Client: The site on the crossover junction endodeoxyribonuclease RuvC from Eubacteriales mixes greasy methionines and valines with polar and charged side chains. How does a minibinder cover the former while satisfying the latter?

The target is: MRILGIDPGLATMGWGVVDVERGMPHYVACGTITTTPDTLFPQRLVSIRTDVENLLARYKPDHIVFEELFFARNVTTAFTVGAARGVAITVCAAYTNQLYEYTPMQIKQAVVGYGHAEKQQVQQMLRMILKLSDIIKPDDAADAVAAAVTHAHTGRASGQFLMK

My 67-residue starting binder is: EPESAEALRRRARELARAAEGAGNGMLVRYLQQLLEELDEPDADLERIDRNLREAEDIFRELLERRR

Modelled complex:
């Protein structure tokens, strides 16, 4: 089974792909989708749509996982991240009904066993589990991979995390 | 100096029990994979020892930082 994880954002949207065999995740790829303020906001959203479509075509994931927005530090950031997230969700929903979401605390709990873990602790555990020589960079890609790994670990219990 | 397969199994099982008690299901599964590798006749004991030391160190740091 192949899982695509997405860490939403307007300027930087992280993505990660893992394959799951017998409940163990295997690293496939990760990266970011980037847009800049030099491009008008509607065109930034079109760019995100196009790049997400390309990811789906290239990797053909079976399940897609989003990091749930828990709370943004300011209203403007919440709206822009929400818009980018909404575009990505729309594209993914046209592709499959297998969309899931996890909170940052759920991801930390799954990856390191502690919901208030530091980001560096999550990154070190990901590196070891995925058998990588270095921690995943940039952080947005690492966060997306962490979401995908969380879903892989959740396995058959993942039905409760289906995006509603 | 690499340890014997029996010593590595004992260390991996002890860490798996501690990880399970701490709620770290991901680490438990990783250690179960190492235990399966130890059961193979041509197991690379030196590599498995390195992997187990890394897992022990990461787990220790996780517990220390929770406090």
């Amino acid at each position: 089974m192949r899982i695509l994880g997405i860490d939403p954002g307007l300027a930087t949207m992280g993505w990660g792909v893992v394959d799951v065999e017998r409940g163990m995740p295997h690293y496939v790829a990760c990266g970011t989708i980037t847009t800049t303020p030099d491009t008008l906001f509607p065109q930034r959203l079109v760019s995100i749509r196009t790049d997400v479509e390309n990811l789906l075509a290239r990797y053909k994931p079976d399940h897609i996982v989003f990091e749930e927005l828990f709370f943004a530090r300011n209203v403007t950031t919440a709206f822009t991240v929400g818009a980018a997230r909404g575009v990505a969700i729309t594209v993914c929903a046209a592709y499959t009904n297998q969309l899931y979401e996890y909170t940052p605390m759920q991801i930390k709990q799954a990856v390191v066993g502690y919901g208030h873990a530091e980001k560096q602790q999550v990154q070190q555990m990901l590196r070891m589990i995925l058998k990588l020589s270095d921690i995943i960079k940039p952080d947005d890609a690492a966060d997306a991979v962490a979401a995908a790994v969380t879903h892989a670990h959740t396995g058959r219990a993942s039905g409760q995390f289906l995006m509603k | 100096e690499p340890e014997s397969a029996e010593a590595l199994r004992r260390r991996a099982r002890e860490l798996a029990r501690a990880a399970e008690g701490a709620g770290n299901g991901m680490l438990v599964r990783y250690l179960q994979q190492l235990l399966e590798e130890l059961d193979e006749p041509d197991a690379d004991l030196e590599r498995i020892d390195r992997n187990l030391r890394e897992a022990e160190d990461i787990f220790r740091e996780l517990l220390e930082r929770r406090r």

Consultant: Every structure and binding effect here is a model prediction, not an experimental finding. Each step is compared with the reference, the best design so far. Mutations are in the binder; residues numbered above 100 are the target's, and I flag its others.

Client: In helix 2, G25 grazes H153, M26 touches I129, V149 and H153, and Y30 covers M128 and I129. Is G25Y with M26L and Y30L a gain-of-affinity change?

Consultant: No, predicted affinity falls. Y25 only grazes H153, L26 trades V149 for V111, and L30 trades I129 for M125. The leucines may lack the reach for this hydrophobic patch.

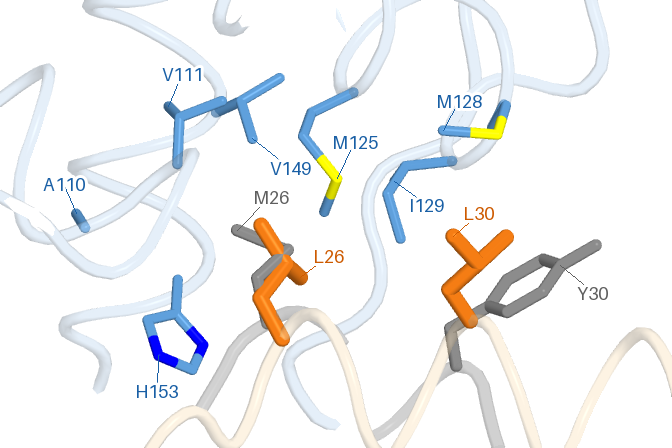
M26L and Y30L near target M128, I129 and V149, with old side chains gray, new ones orange and target residues blue. Throughout, dashed lines are the polar contacts of just the one model drawn; the text goes by what most predictions agree on, which may be fewer bonds.

Client: Loop residue N24 hydrogen-bonds to the V112 backbone, and R65 in helix 3 pairs with E118. With N24L, M26W and R65H, would binding suffer?

Consultant: Yes, predicted binding suffers badly, and no reliable pose emerges. Tryptophan might crowd the space M26 fills, but no contacts are available to check that.

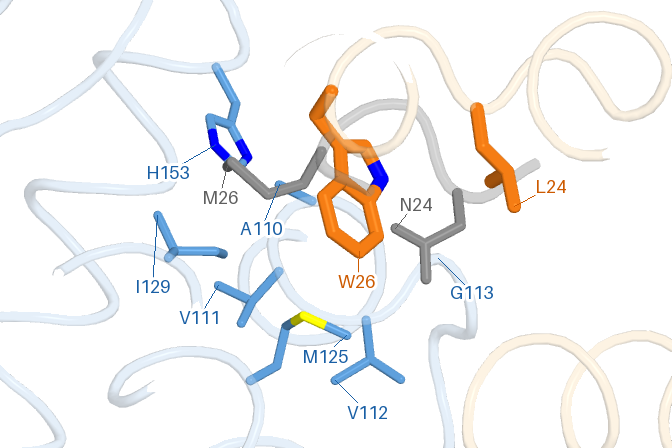
M26W and N24L near target V112, I129 and H153.

Client: In helix 3, E54 pairs with R127, while L62 touches V112 and Q121. I can only fund improvements. Does G25A with E54D and L62W qualify?

Consultant: It doesn't; computed binding drops sharply. D54 keeps the salt bridge, but W62 lies against Y114 instead, and the pose shifts, pulling M26 off V149. The bulky ring may be responsible.

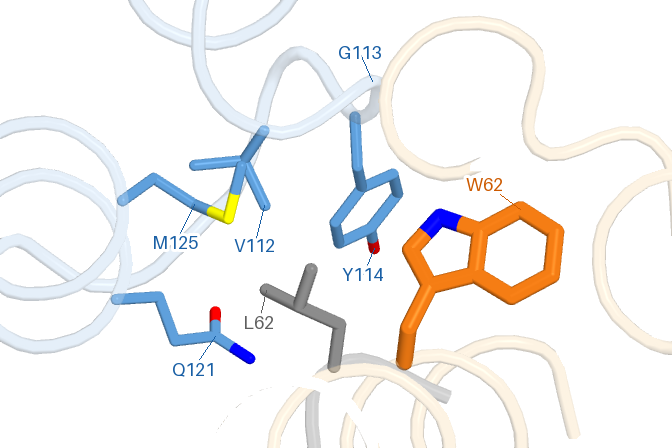
L62W near target V112, Y114 and Q121.

Client: E61 brushes Q121, L63 has no lasting contact, and R66 rests on Y114. Identify the impact of E61D, L63V and R66M.

Consultant: Predicted binding strength is essentially unaffected, so the reference stays. D61 hydrogen-bonds to Q121 and M66 still rests on Y114, suggesting that this contact needs no charge.

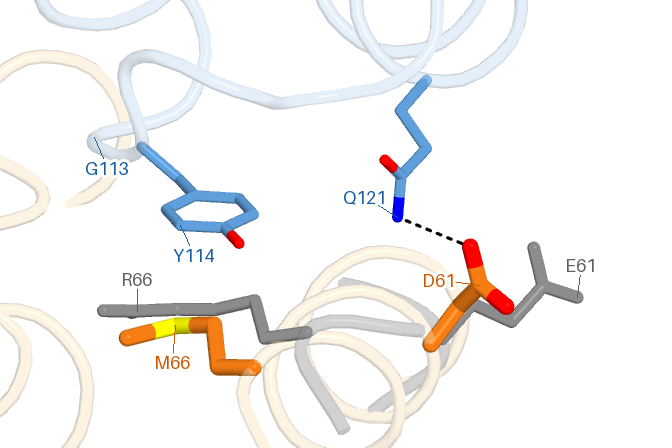
R66M and E61D near target Y114 and Q121.

Client: Take E61, L62 and R66, along the Q121, V112 and Y114 surface. Do E61H, L62K and R66I weaken or strengthen the grip?

Consultant: They greatly weaken the modelled grip. K62 hydrogen-bonds to the G113 backbone but leaves V112, I66 loses Y114, and H61 merely brushes Q121. The new bond probably cannot repay the lost packing.

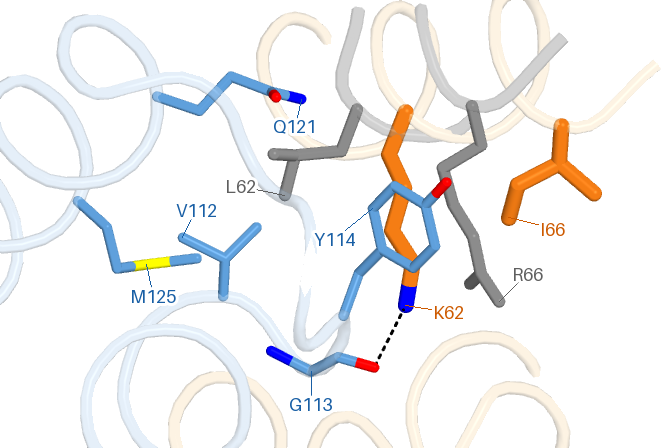
L62K and R66I near target V112, G113 and Y114.

Client: N24 and L62 both contact V112, and R66 contacts Y114. Is N24W with L62H and R66V a gain in affinity?

Consultant: No, predicted affinity is reduced. W24 hydrogen-bonds to the V111 and V112 backbone and reaches M125, but H62 and V66 only skim the target. Losses in helix 3 may outweigh the loop's gains.

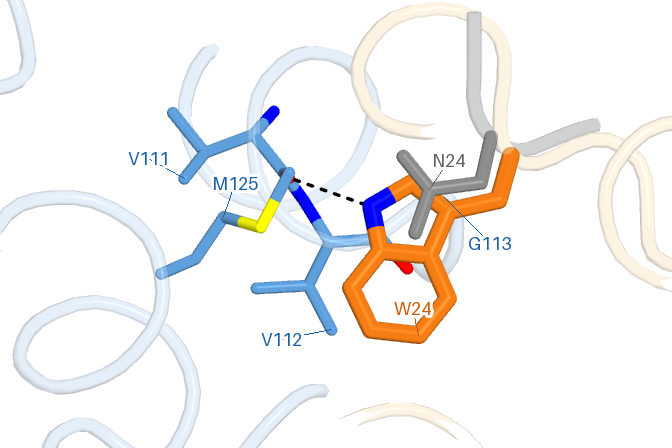
N24W near target V111, V112 and M125.

Client: If L62H alone replaced the leucine against V112 and Q121, would binding suffer?

Consultant: No, it is expected to hold steady, and the reference stays. H62 settles against G113 and Y114, while binder N51 takes over R127 from E54. The previous loss therefore seems to require N24W, R66V or both.

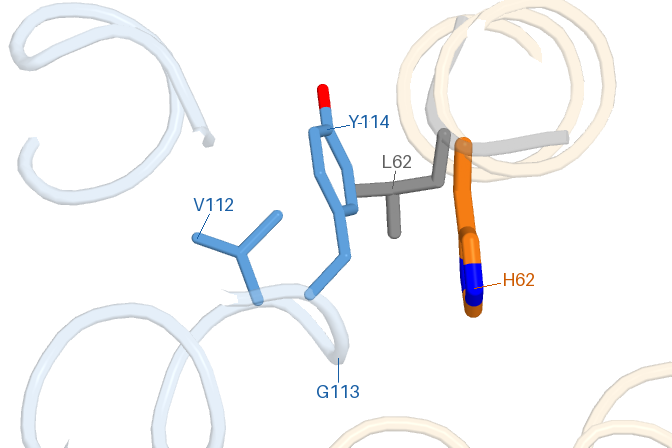
L62H near target V112, G113 and Y114, with the old binder overlaid on the new pose.

Client: E54 pairs with R127, A55 touches M128, and R66 touches Y114. Do E54K, A55Y and R66A qualify for my budget?

Consultant: They don't; predicted binding collapses, with no dependable pose. Lysine could repel R127 and tyrosine could crowd M128, though neither is tested alone.

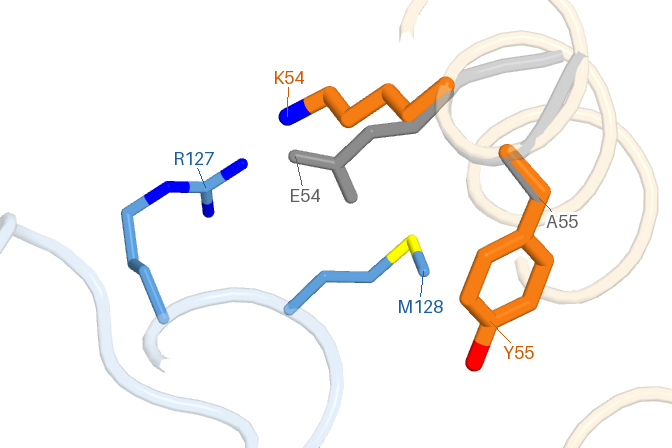
E54K and A55Y near target R127 and M128, with the variant overlaid on the earlier design's pose.

Client: R65 forms a salt bridge with E118 and leans on Q121. What is the impact of R65S?

Consultant: Predicted binding strength increases, making this the reference. S65 gives up the salt bridge and hydrogen-bonds to Q121. An exposed ion pair often earns little, and a short hydroxyl side chain probably costs less to hold still.

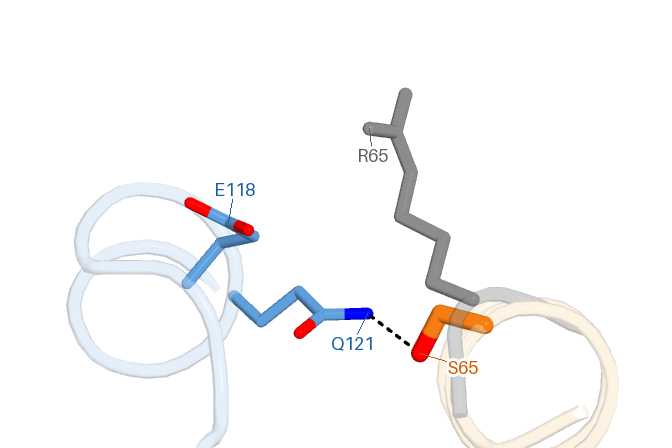
R65S near target E118 and Q121.

Client: G25 only grazes H153. Does G25S weaken or strengthen the grip?

Consultant: Neither, in the model, so it is not kept. S25 hydrogen-bonds to H153, perhaps merely replacing bonds to water.

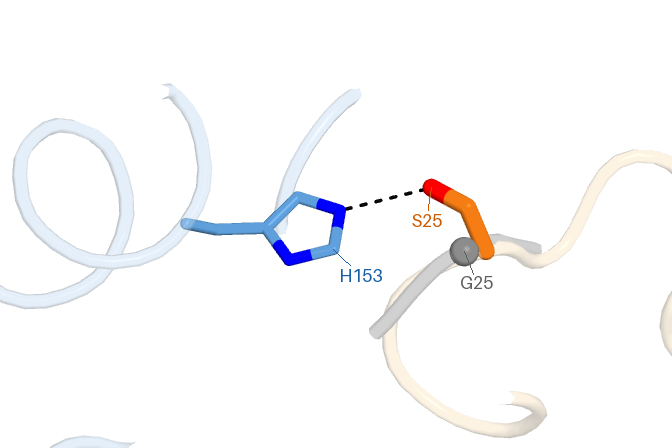
G25S beside target H153.

Client: Q32, in helix 2, has no lasting target contact. Is Q32N a gain-of-affinity mutation?

Consultant: No, predicted affinity is unchanged, and Q32 stays. The shorter amide finds no partner either.

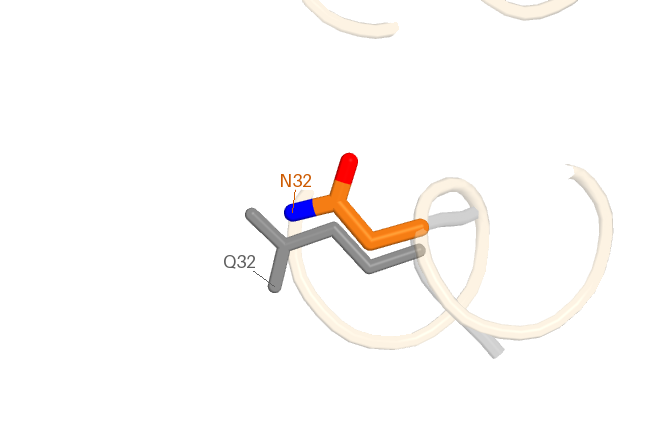
Q32N, with no target residue near enough to draw.

Client: E1 is free of the target, E61 brushes Q121, and L62 touches V112 and Q121. With E1S, E61S and L62V, would binding suffer?

Consultant: No, predicted binding actually improves, and all three enter the reference. S61 hydrogen-bonds to Q121, with backbone involvement too. V62 keeps its neighbours and adds Y114, while S1 stays free. Smaller side chains may let helix 3 sit closer, since I58 now reaches M125, but the credit cannot be divided.

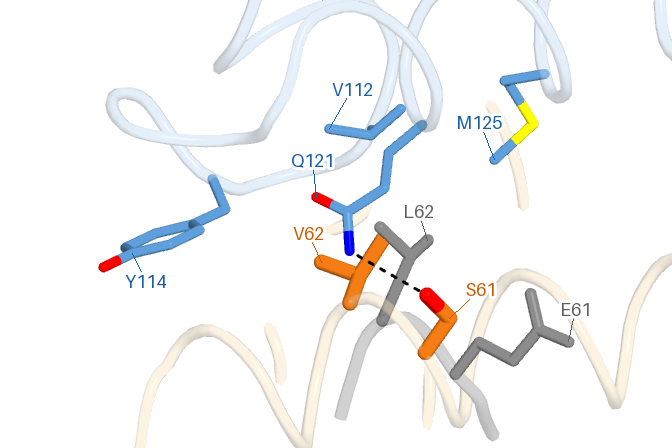
L62V and E61S near target V112, Y114 and Q121.

Client: Q33 touches target M24, E37 has no steady partner, and E54 pairs with R127. Do Q33R, E37K and E54D qualify as an improvement?

Consultant: They don't; computed binding is flat, so none is kept. D54 preserves the salt bridge. R33 sits near target R22 and K37 near K131, like charges that apparently cost little here.

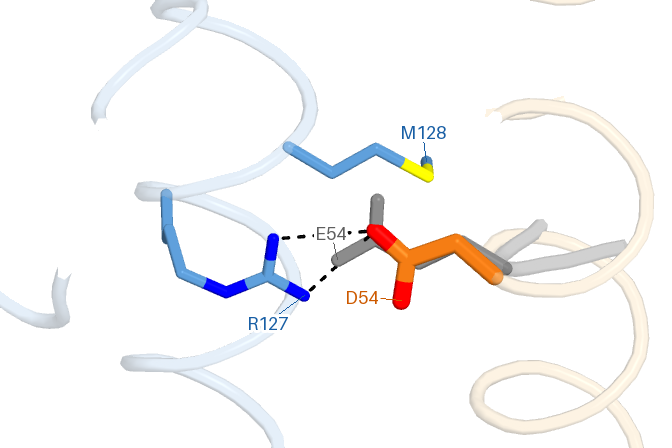
E54D near target R127 and M128.

Client: N24 bonds to the V112 backbone, Q33 touches target M24, and I58 meets Q124, M125 and M128. Identify the impact of N24M, Q33N and I58F.

Consultant: Predicted binding strength rises, giving a new reference. F58 extends its coverage to V112 and Q121, M26 and Y30 reach M125, and E37 pairs with K131. N33 keeps its contact, while binder M24 loses the hydrogen bond. The ring plausibly fills the hydrophobic centre better, though its effect is not isolated.

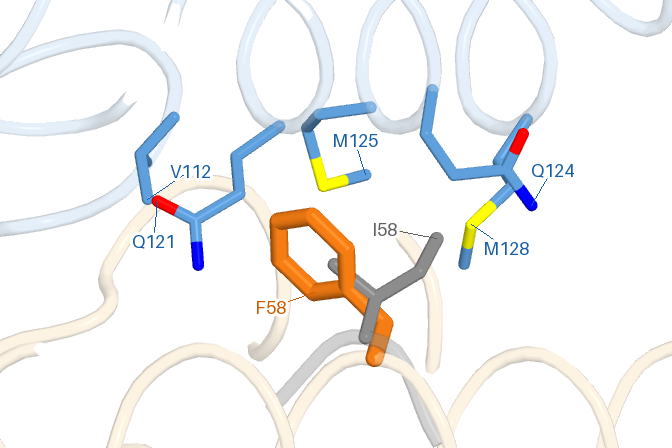
I58F among target V112, Q121, Q124, M125 and M128.

Client: In helix 1, R11 is free of the target and A22 skims G113; in helix 3, A55 skims M128. Do R11Q, A22K and A55G weaken or strengthen the grip?

Consultant: Neither; the modelled grip is much the same, and the reference stands. All three remain peripheral, which probably explains it.

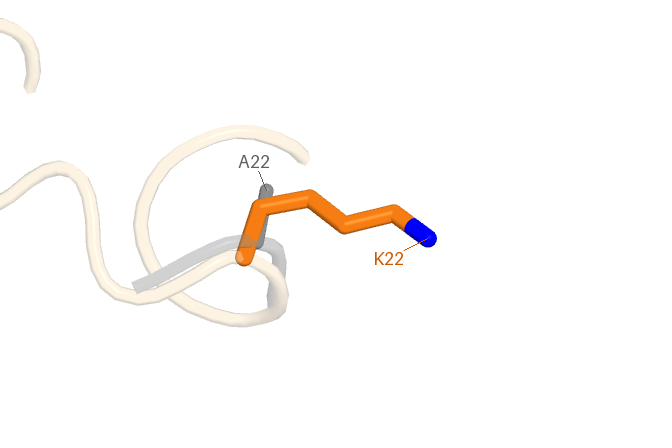
A22K, with no target residue within drawing range.

Client: F58 lies over M125 and its neighbours, S65 bonds to Q121, and R66 rests on Y114. Is F58W with S65W and R66P a gain in affinity?

Consultant: No, predicted affinity declines. W58 keeps its hydrophobic partners, but W65 turns to E118, P66 leaves Y114, and S61 loses its bonds to Q121. The large rings may push helix 3 out of place.

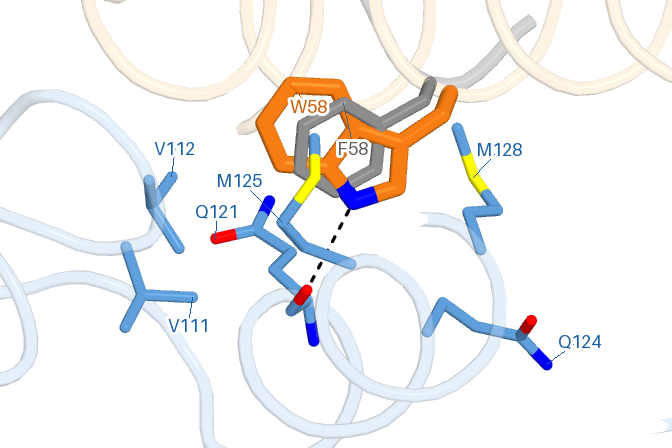
F58W near target V112, Q121, M125 and M128.

Client: L27 in helix 2 touches M125, E37 pairs with K131, and S61 bonds to Q121. With L27V, E37R and S61P, would binding suffer?

Consultant: Yes, severely, in the prediction. V27 hardly reaches M125, R37 and P61 have no stable partners, and F58 slips off M125. Proline removes the hydroxyl and may distort the helix. It is a likelier cause than the charge reversal, since E37K was tolerated in an earlier combination.

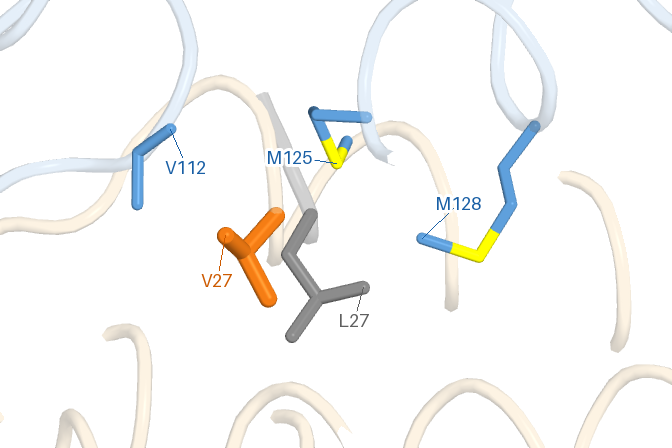
L27V near target V112, M125 and M128.

Client: Which design is best overall?

Consultant: The one carrying E1S, N24M, Q33N, I58F, E61S, L62V and R65S. It is predicted to bind far better than the start, with a confidently modelled interface.

Its sequence is: SPESAEALRRRARELARAAEGAGMGMLVRYLQNLLEELDEPDADLERIDRNLREAEDFFRSVLESRR

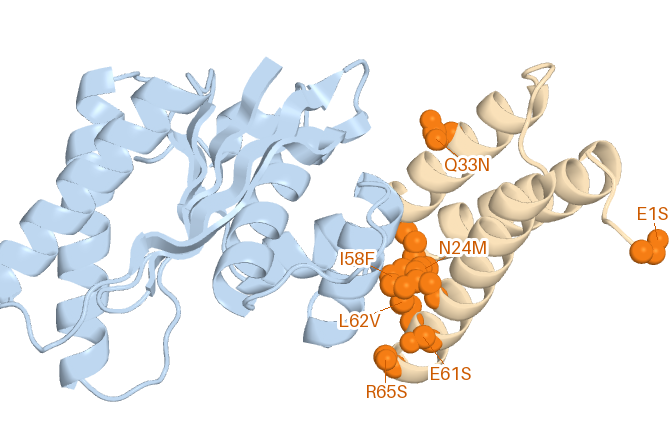
The final complex, with the target pale blue, the binder pale orange and side chains changed from the start as orange spheres.

Client: So what does this target want?

Consultant: The predictions favor a hydrophobic centre over V112, M125, M128 and I129, supplied by binder M26, L27, Y30 and F58, with compact V62 alongside. They favor small polar side chains at 61 and 65 for Q121, an acid at 54 for R127, and a long side chain at 66 for Y114. At the rim, binder R29 and N33 cover target M24, and E37 meets K131.

They disfavor combinations with tryptophan at 26, 58, 62 or 65, lysine at 54 or 62, or proline in helix 3, although none of these is tested alone. An extra hydrogen bond at the edge is not by itself expected to strengthen binding.